# Substitutions in a nanobody designed against a Nif11 domain-containing protein

Target, a Nif11 domain-containing protein from Synechococcales: MDNHSQGNEDNLLIDRIHALSMALRSSPNLASMVRSSTNPQQIVDIAQSLNIEISIQLLRKFSSQLSAPYWPWENQNSEMRRKFFED

Starting nanobody, numbered sequentially along the chain: QVQLQESGGGLVQPGGSLRLSCIASGRTSSIKVMGWFRQVPGKERTFVSGISWSHGSTYYVNSVKGRFTISRDRAKNTVYLQMNSLKPEDTAVYYCAAILSIGEPIYWGQGTQVTVSS

Predicted starting complex, target first:
Amino acid sequence: MDNHSQGNEDNLLIDRIHALSMALRSSPNLASMVRSSTNPQQIVDIAQSLNIEISIQLLRKFSSQLSAPYWPWENQNSEMRRKFFED
Amino acid sequence: QVQLQESGGGLVQPGGSLRLSCIASGRTSSIKVMGWFRQVPGKERTFVSGISWSHGSTYYVNSVKGRFTISRDRAKNTVYLQMNSLKPEDTAVYYCAAILSIGEPIYWGQGTQVTVSS
């Protein structure tokens, strides 16, 4: 039974982040909503409006790779990025 | 860098079908996701559909689910959008898009016009 090609969830989940990035780069209004977000659930809700299902955990996991100008933690040190994801 | 070339747009009656194609060239081995966007004059470009290049997972906005089908042929570096049951509100310029990584720019085709009118 070959289960590793079917169960690589990280590769499947990162593609959702890629799809979201494509949408944001092409939509200034969506990018502005993301830039002005003050908590991660707001970003999850924006993605859901595009039928792209992500979780806060997924977003946090890849946040250090998300460096485009519209991310709220862009130009922030690692502590400020971590605080964005705090309750 | 990646170059994208769309084809297959045109004029069609409501209820009709079109198949869009997009051929990628250049750094195609690095592509992670390809997709289709559309733009109506005076409005933002909006996401229509996407496909994971390696896994084949597909994404659709609700307004096209069940009517549009995205697929890919990795050997030809081509993504397709089969559009069935077309409606006047599907009228737009359709753009092919590709992303290679989160940190790289999105690559765009020049667009192909789709017009649904009786």

All structures, and all gains, losses and neutral effects described here, were computed rather than measured.

## I102P

Binder I102, in CDR3, packed against target I17, H18, Q65 and L66, and its backbone hydrogen-bonded to target R25. In the prediction, I102P seemed to diminish affinity. The mutant could not be placed reliably on the target. Proline restricts the backbone, which this version of the loop may have accommodated poorly.

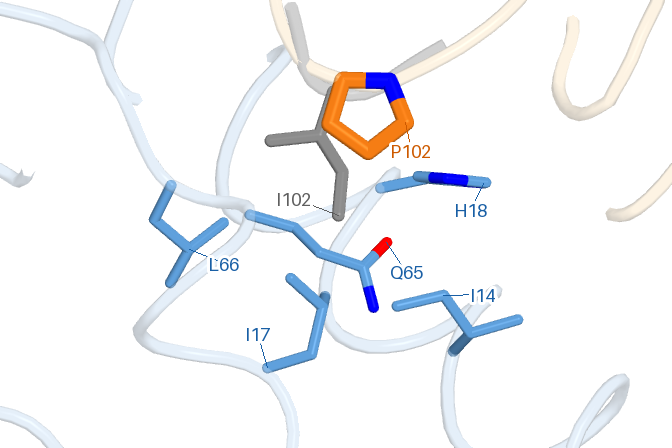
I102P near target I17, H18, Q65 and L66, with the old side chain gray, the new one orange and target residues blue. Only one of the repeated predictions is pictured each time, with dashes for its possible hydrogen bonds; the text counts only contacts that most of the models share.

## I106K

Binder I106, in CDR3, lay against target M22 and R25. By computation, I106K likely disfavored complex formation. No dependable binding geometry emerged, perhaps because lysine brought a positive charge close to the target arginine.

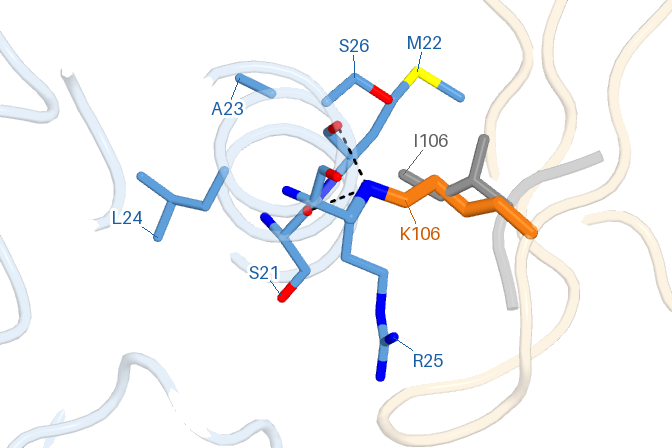
I106K with target M22, R25 and S26.

## I102V

Valine replaced binder I102 in its site among target I17, H18, Q65 and L66. With I102V, the binder was expected to bind about equally well. Valine retained that packing, although the backbone hydrogen bond to R25 was absent. A shorter hydrophobic side chain appeared sufficient, and the starting design remained the parent.

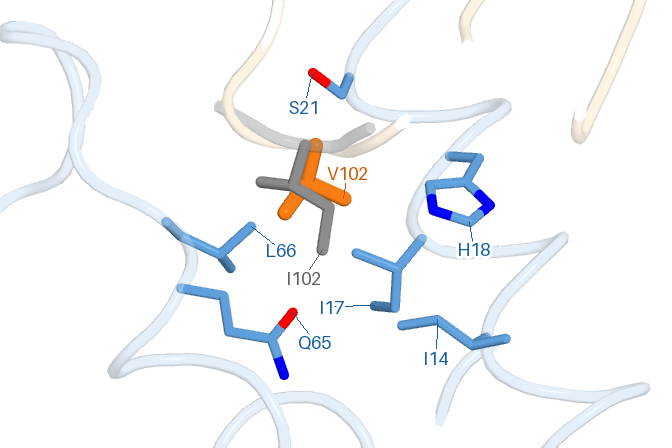
I102V with target I17, H18, Q65 and L66.

## G103N

Binder G103, in CDR3, only grazed target R25. Relative to the parent, predicted binding improved with G103N. Asparagine hydrogen-bonded to the backbone of target Q65 and S67 and to the S67 side chain, while binder I102 gained packing on target I14 and a backbone hydrogen bond to target S21. The amide probably anchored CDR3 to this target segment in a way glycine could not. This mutant became the parent.

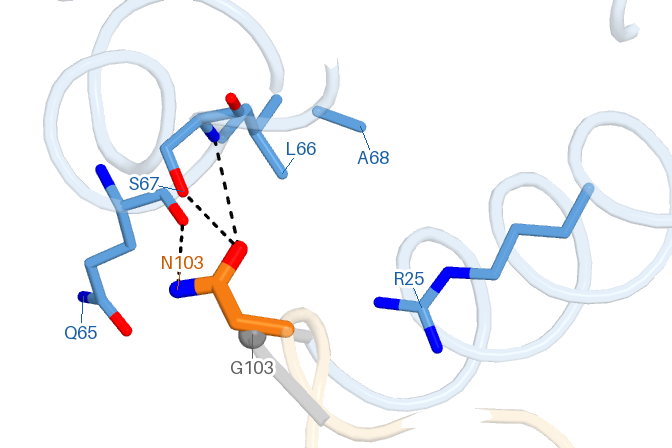
G103N with target R25, Q65, L66 and S67.

## H55G

Binder H55, in CDR2, rested on target L12. Versus the parent, H55G was modelled to bind about as well. Glycine scarcely reached target L12 and D15. Binder A97 gained packing on target M22, while binder V33 lost packing on target D15, and binder S52 and E44 lost hydrogen bonds to target D15 and the N29 backbone, respectively. The histidine seemed dispensable, but its removal was not retained.

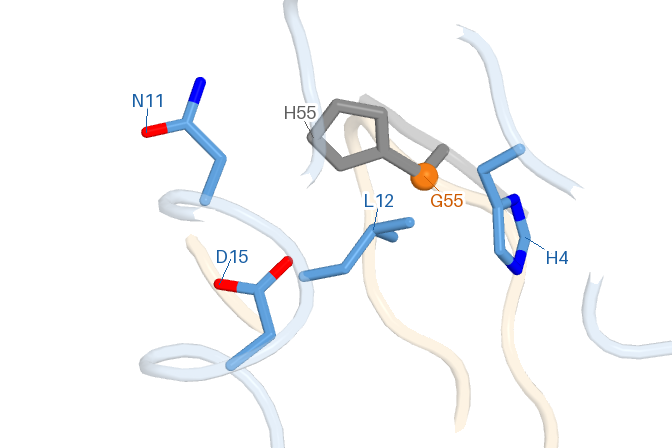
H55G with target N11, L12 and D15.

## V33I

Binder V33, in CDR1, contacted D15, H18, A19 and M22 along a target helix. V33I seemed to leave predicted affinity intact. Isoleucine packed on only H18 and M22, and binder Y59 lost contact with target I52. The extra methyl group apparently fitted without adding anything useful.

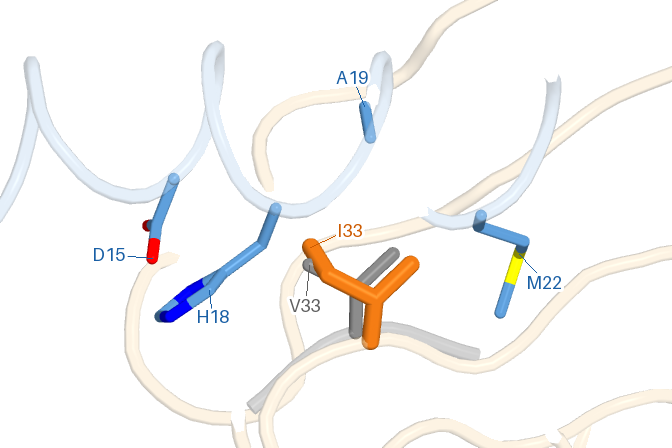
V33I with target D15, H18, A19 and M22.

## K32E

Binder K32, in CDR1, packed against target H18. According to the model, K32E likely disfavored complex formation, and strongly so. The complex could not be modelled with confidence. Reversing the charge may have introduced repulsion from nearby target D15.

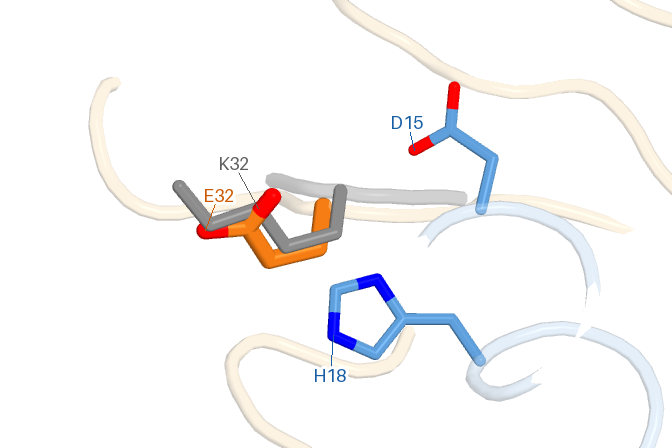
K32E with target D15 and H18.

## I106Q

Glutamine replaced binder I106, which lay on target M22 and R25. With I106Q, the binder was predicted to bind about equally well. Glutamine preserved that packing and hydrogen-bonded to the M22 backbone. Binder E44 gained a hydrogen bond to target N29, whereas binder V33 lost contact with target D15. A neutral amide thus seemed acceptable where lysine had not been, but the parent was kept.

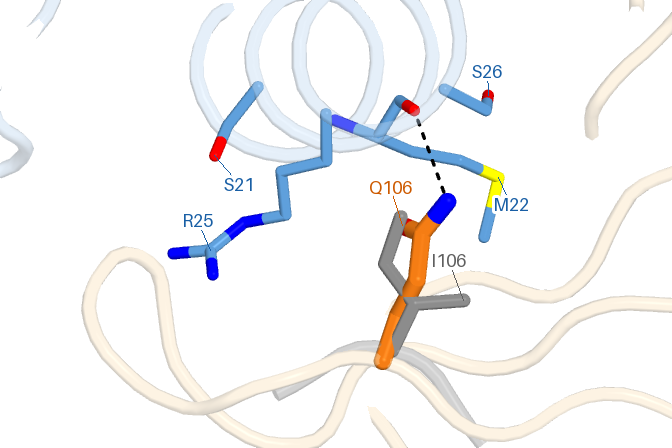
I106Q with target M22, R25 and S26.

## A97Y

Binder A97, at the base of CDR3, made only marginal contact with target M22. Relative to the parent, computed binding deteriorated sharply with A97Y. No reliable pose was obtained. The space beside M22 was probably too small for an aromatic ring.

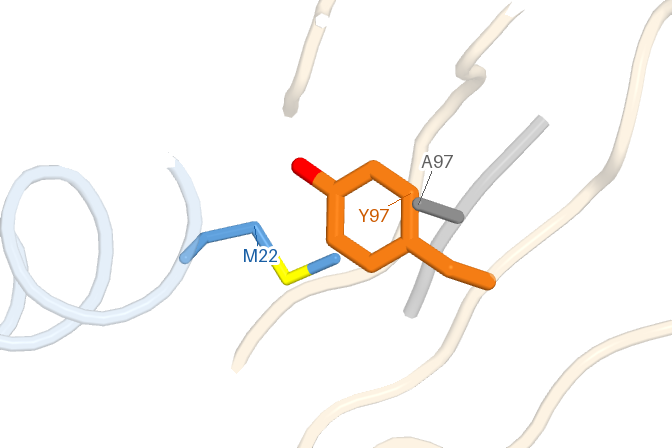
A97Y with target M22.

## S54L

Binder S54, in CDR2, brushed target D15. Versus the parent, S54L was expected to bind about as well. Leucine found no persistent target contact, and binder E44 lost its hydrogen bond to the target N29 backbone. The position seemed too peripheral to exploit a hydrophobic side chain, and serine was kept.

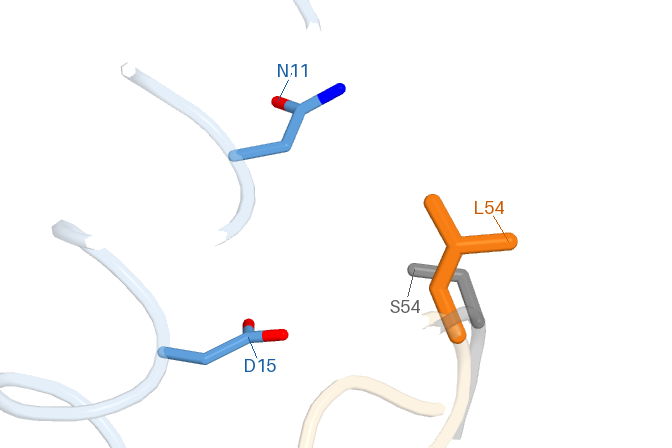
S54L with target N11 and D15.

## Y59I

Binder Y59, in CDR2, spanned target R16, A19 and I52. Y59I seemed to diminish modelled affinity greatly. The placement of the mutant was uncertain. Shorter and branched, isoleucine probably could not cover the surface reached by the flat tyrosine ring.

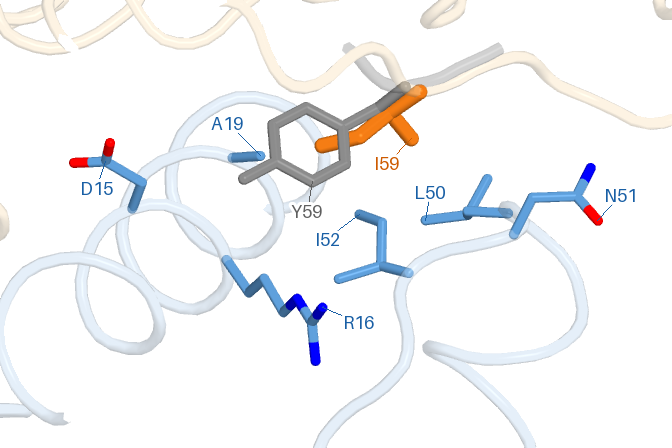
Y59I with target R16, A19 and I52.

## I102N

In the current parent, binder I102 packed on target I14, I17, H18 and L66, with backbone hydrogen bonds to target S21 and R25. By prediction, I102N likely disfavored complex formation. Asparagine kept the H18, L66 and R25 interactions but lost the others, and binder E44 no longer packed on target P28. A polar amide was probably a poor match for this largely hydrophobic site.

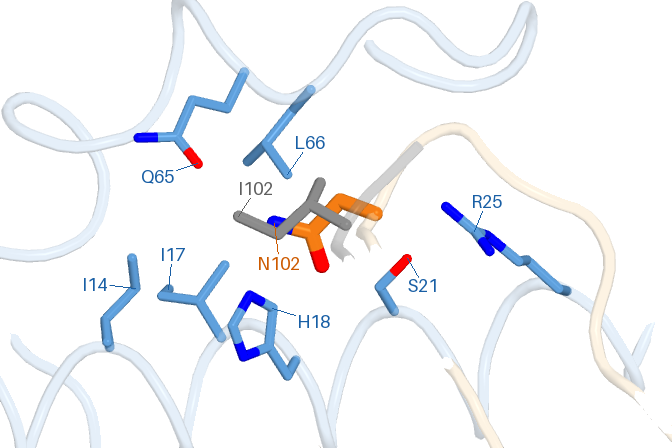
I102N with target I14, I17, H18 and L66.

## I102P, repeated

Proline again replaced binder I102, now beside binder N103, where the isoleucine packed on target I14, I17, H18 and L66 and bonded through its backbone to target S21 and R25. With I102P, the binder was predicted to bind better. Proline kept only the H18, L66 and R25 interactions, while binder I99 gained packing on target H18 and S21.

Asparagine had kept the same contacts, so these alone did not explain the gain. Proline is nonpolar and may have stiffened a loop already anchored by N103. Because G103N was all that separated this mutant from the earlier I102P mutant, the effect of proline appeared to depend on its neighbor. This mutant became the parent.

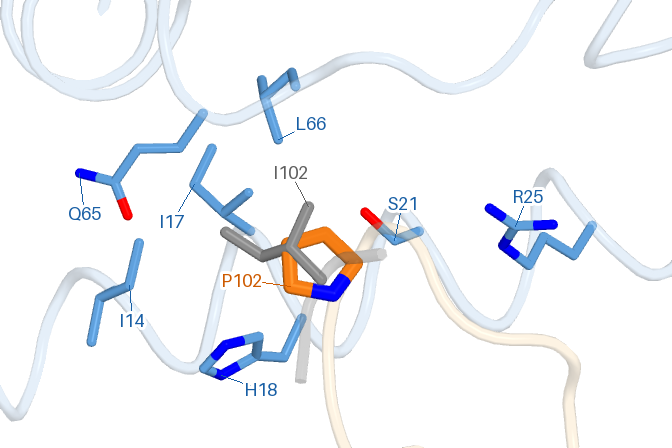
I102P with target I14, I17, H18 and L66.

## I106N

Binder I106 now packed against target M22, R25 and S26. Relative to the parent, predicted binding improved greatly with I106N. Asparagine packed on M22 and hydrogen-bonded to its backbone, giving up R25 and S26. Binder F47 traded target M22 for L50, binder V61 also reached L50, and binder N103 gained packing on target S67.

Glutamine had also bonded to the M22 backbone without benefit, though in an earlier parent, so that bond was unlikely to be the whole explanation. The shorter amide may have let the binder settle more favorably. I106N was carried forward.

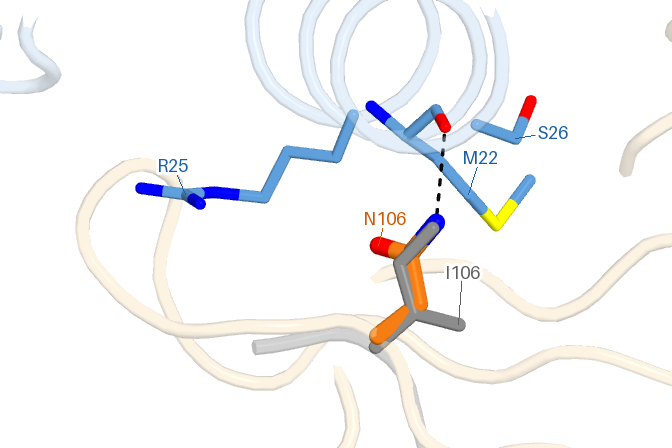
I106N with target M22, R25 and S26.

## S52D

Binder S52, in CDR2, packed against target D15 and hydrogen-bonded to it. Versus the parent, S52D was computed to bind worse. Aspartate still touched D15, but the hydrogen bond gave way to closely spaced negative charges, which probably repelled each other. Binder V33 and V61 also lost packing on target D15 and L50, respectively.

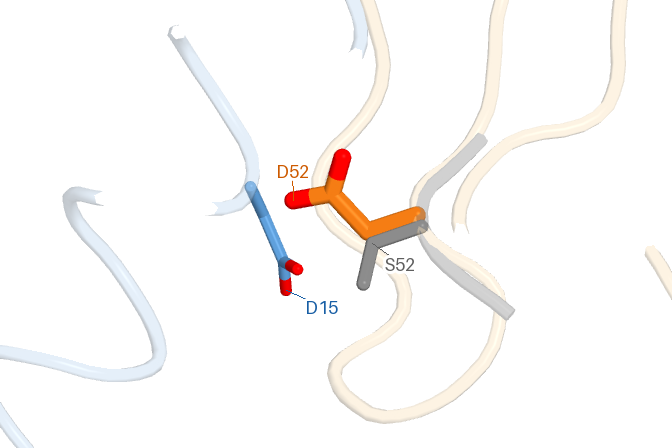
S52D with target D15.

## S52K

Lysine replaced binder S52, the hydrogen-bonding partner of target D15. S52K seemed to diminish predicted affinity severely. No trustworthy arrangement of the complex was found. Although its charge complemented D15, lysine was probably too long for a site suited to a small hydroxyl side chain.

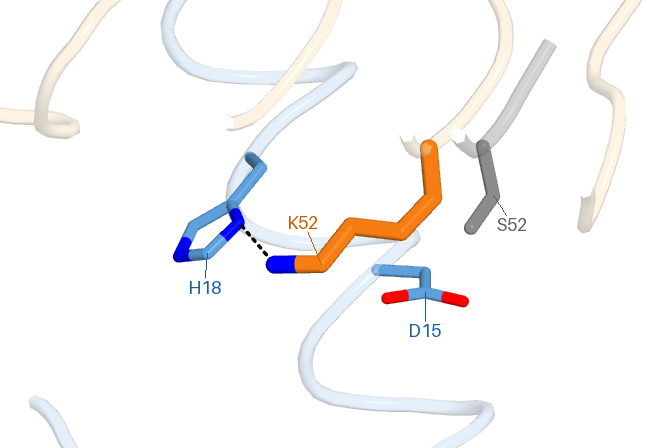
S52K with target D15 and H18.

## V33Y

Tyrosine replaced binder V33, which sat against target D15, H18, A19 and M22. In the model, V33Y likely disfavored complex formation by a wide margin. The mutant lacked a well-defined pose. A site that accepted isoleucine presumably had no room for the much larger ring.

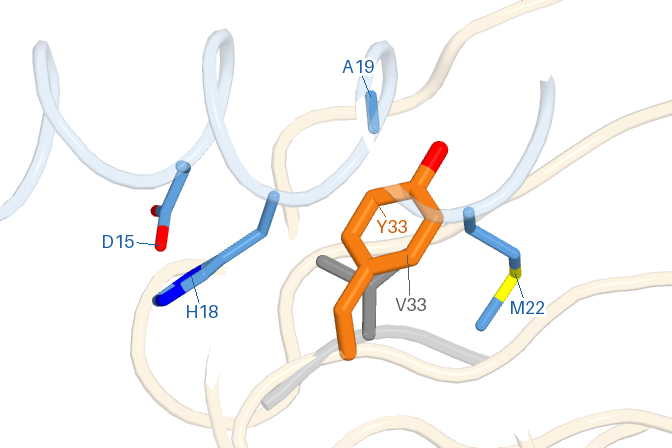
V33Y with target D15, H18, A19 and M22.

## P105R

Binder P105, in CDR3, only skimmed target R25. With P105R, the binder was expected to bind about equally well. Arginine made similarly slight contact, suggesting that its charge stayed clear of R25. The substitution was not retained.

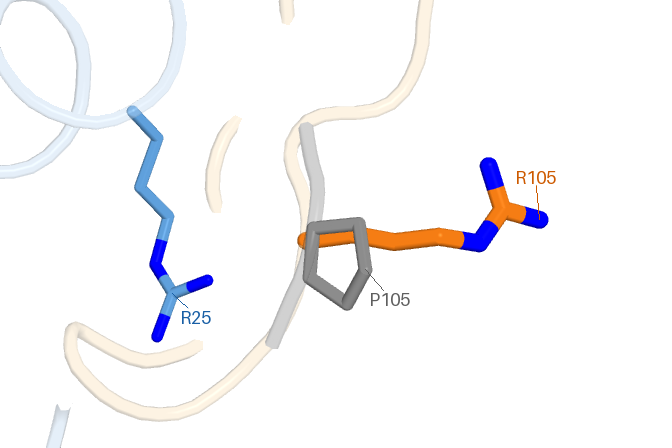
P105R with target R25.

## S54L, repeated

Leucine again replaced binder S54, which still lay at the edge of target D15. Relative to the parent, modelled binding was essentially unchanged. Leucine once more had no stable target contact, consistent with a peripheral position, and the parent was kept.

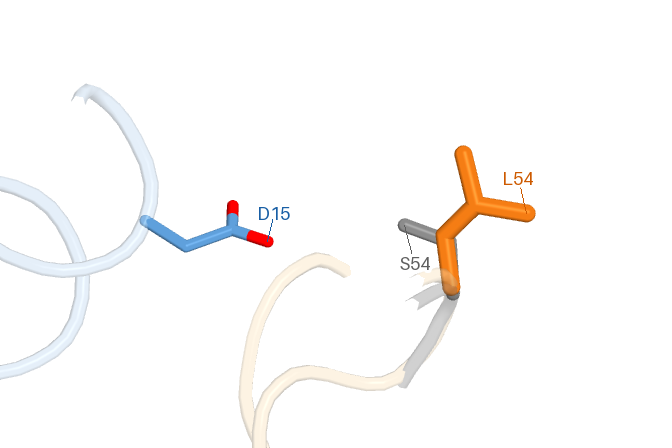
S54L with target D15.

## Final design and target preferences

The best design combined I102P, G103N and I106N and was predicted to bind far better than the starting nanobody, with a confidently modelled interface.

Final sequence: QVQLQESGGGLVQPGGSLRLSCIASGRTSSIKVMGWFRQVPGKERTFVSGISWSHGSTYYVNSVKGRFTISRDRAKNTVYLQMNSLKPEDTAVYYCAAILSPNEPNYWGQGTQVTVSS

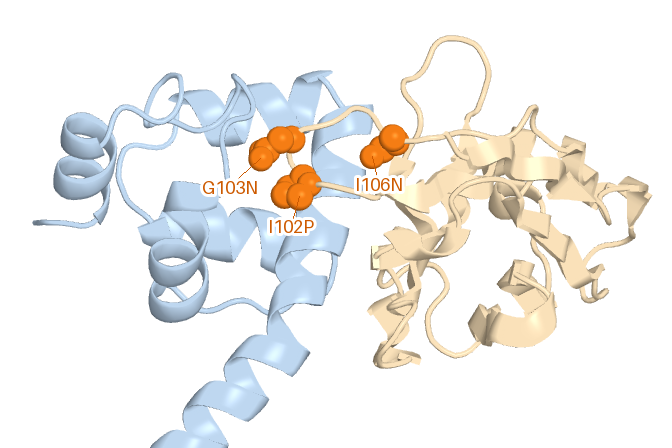
The final complex, with the target pale blue, the binder pale orange and side chains differing from the start as orange spheres.

The predictions favored a close fit along the target helix bearing D15, H18, A19 and M22. On the binder, this meant a small hydroxyl at 52, a compact aliphatic residue at 33, a small residue at 97, tyrosine at 59 and lysine rather than glutamate at 32. In CDR3, they favored asparagine at 103 to bond with target Q65 and S67, asparagine at 106 to bond with the target M22 backbone, and a nonpolar residue at 102, where proline helped only with N103 present.

Other binder contacts were not tested by substitution. I99 packed on target H18, S21 and M22, framework F37, F47, V61 and W108 together covered target M22, A23, S26 and L50, and E44, Y60 and N62 supplied hydrogen bonds to target S27, N29 and N51.

Binder positions 54, 55 and 105 tolerated the changes tried without predicted gain. The predictions argued against acidic residues near target D15, lysine at binder 52 or 106, aromatic bulk at 33 or 97, a polar amide at 102 and isoleucine in place of Y59.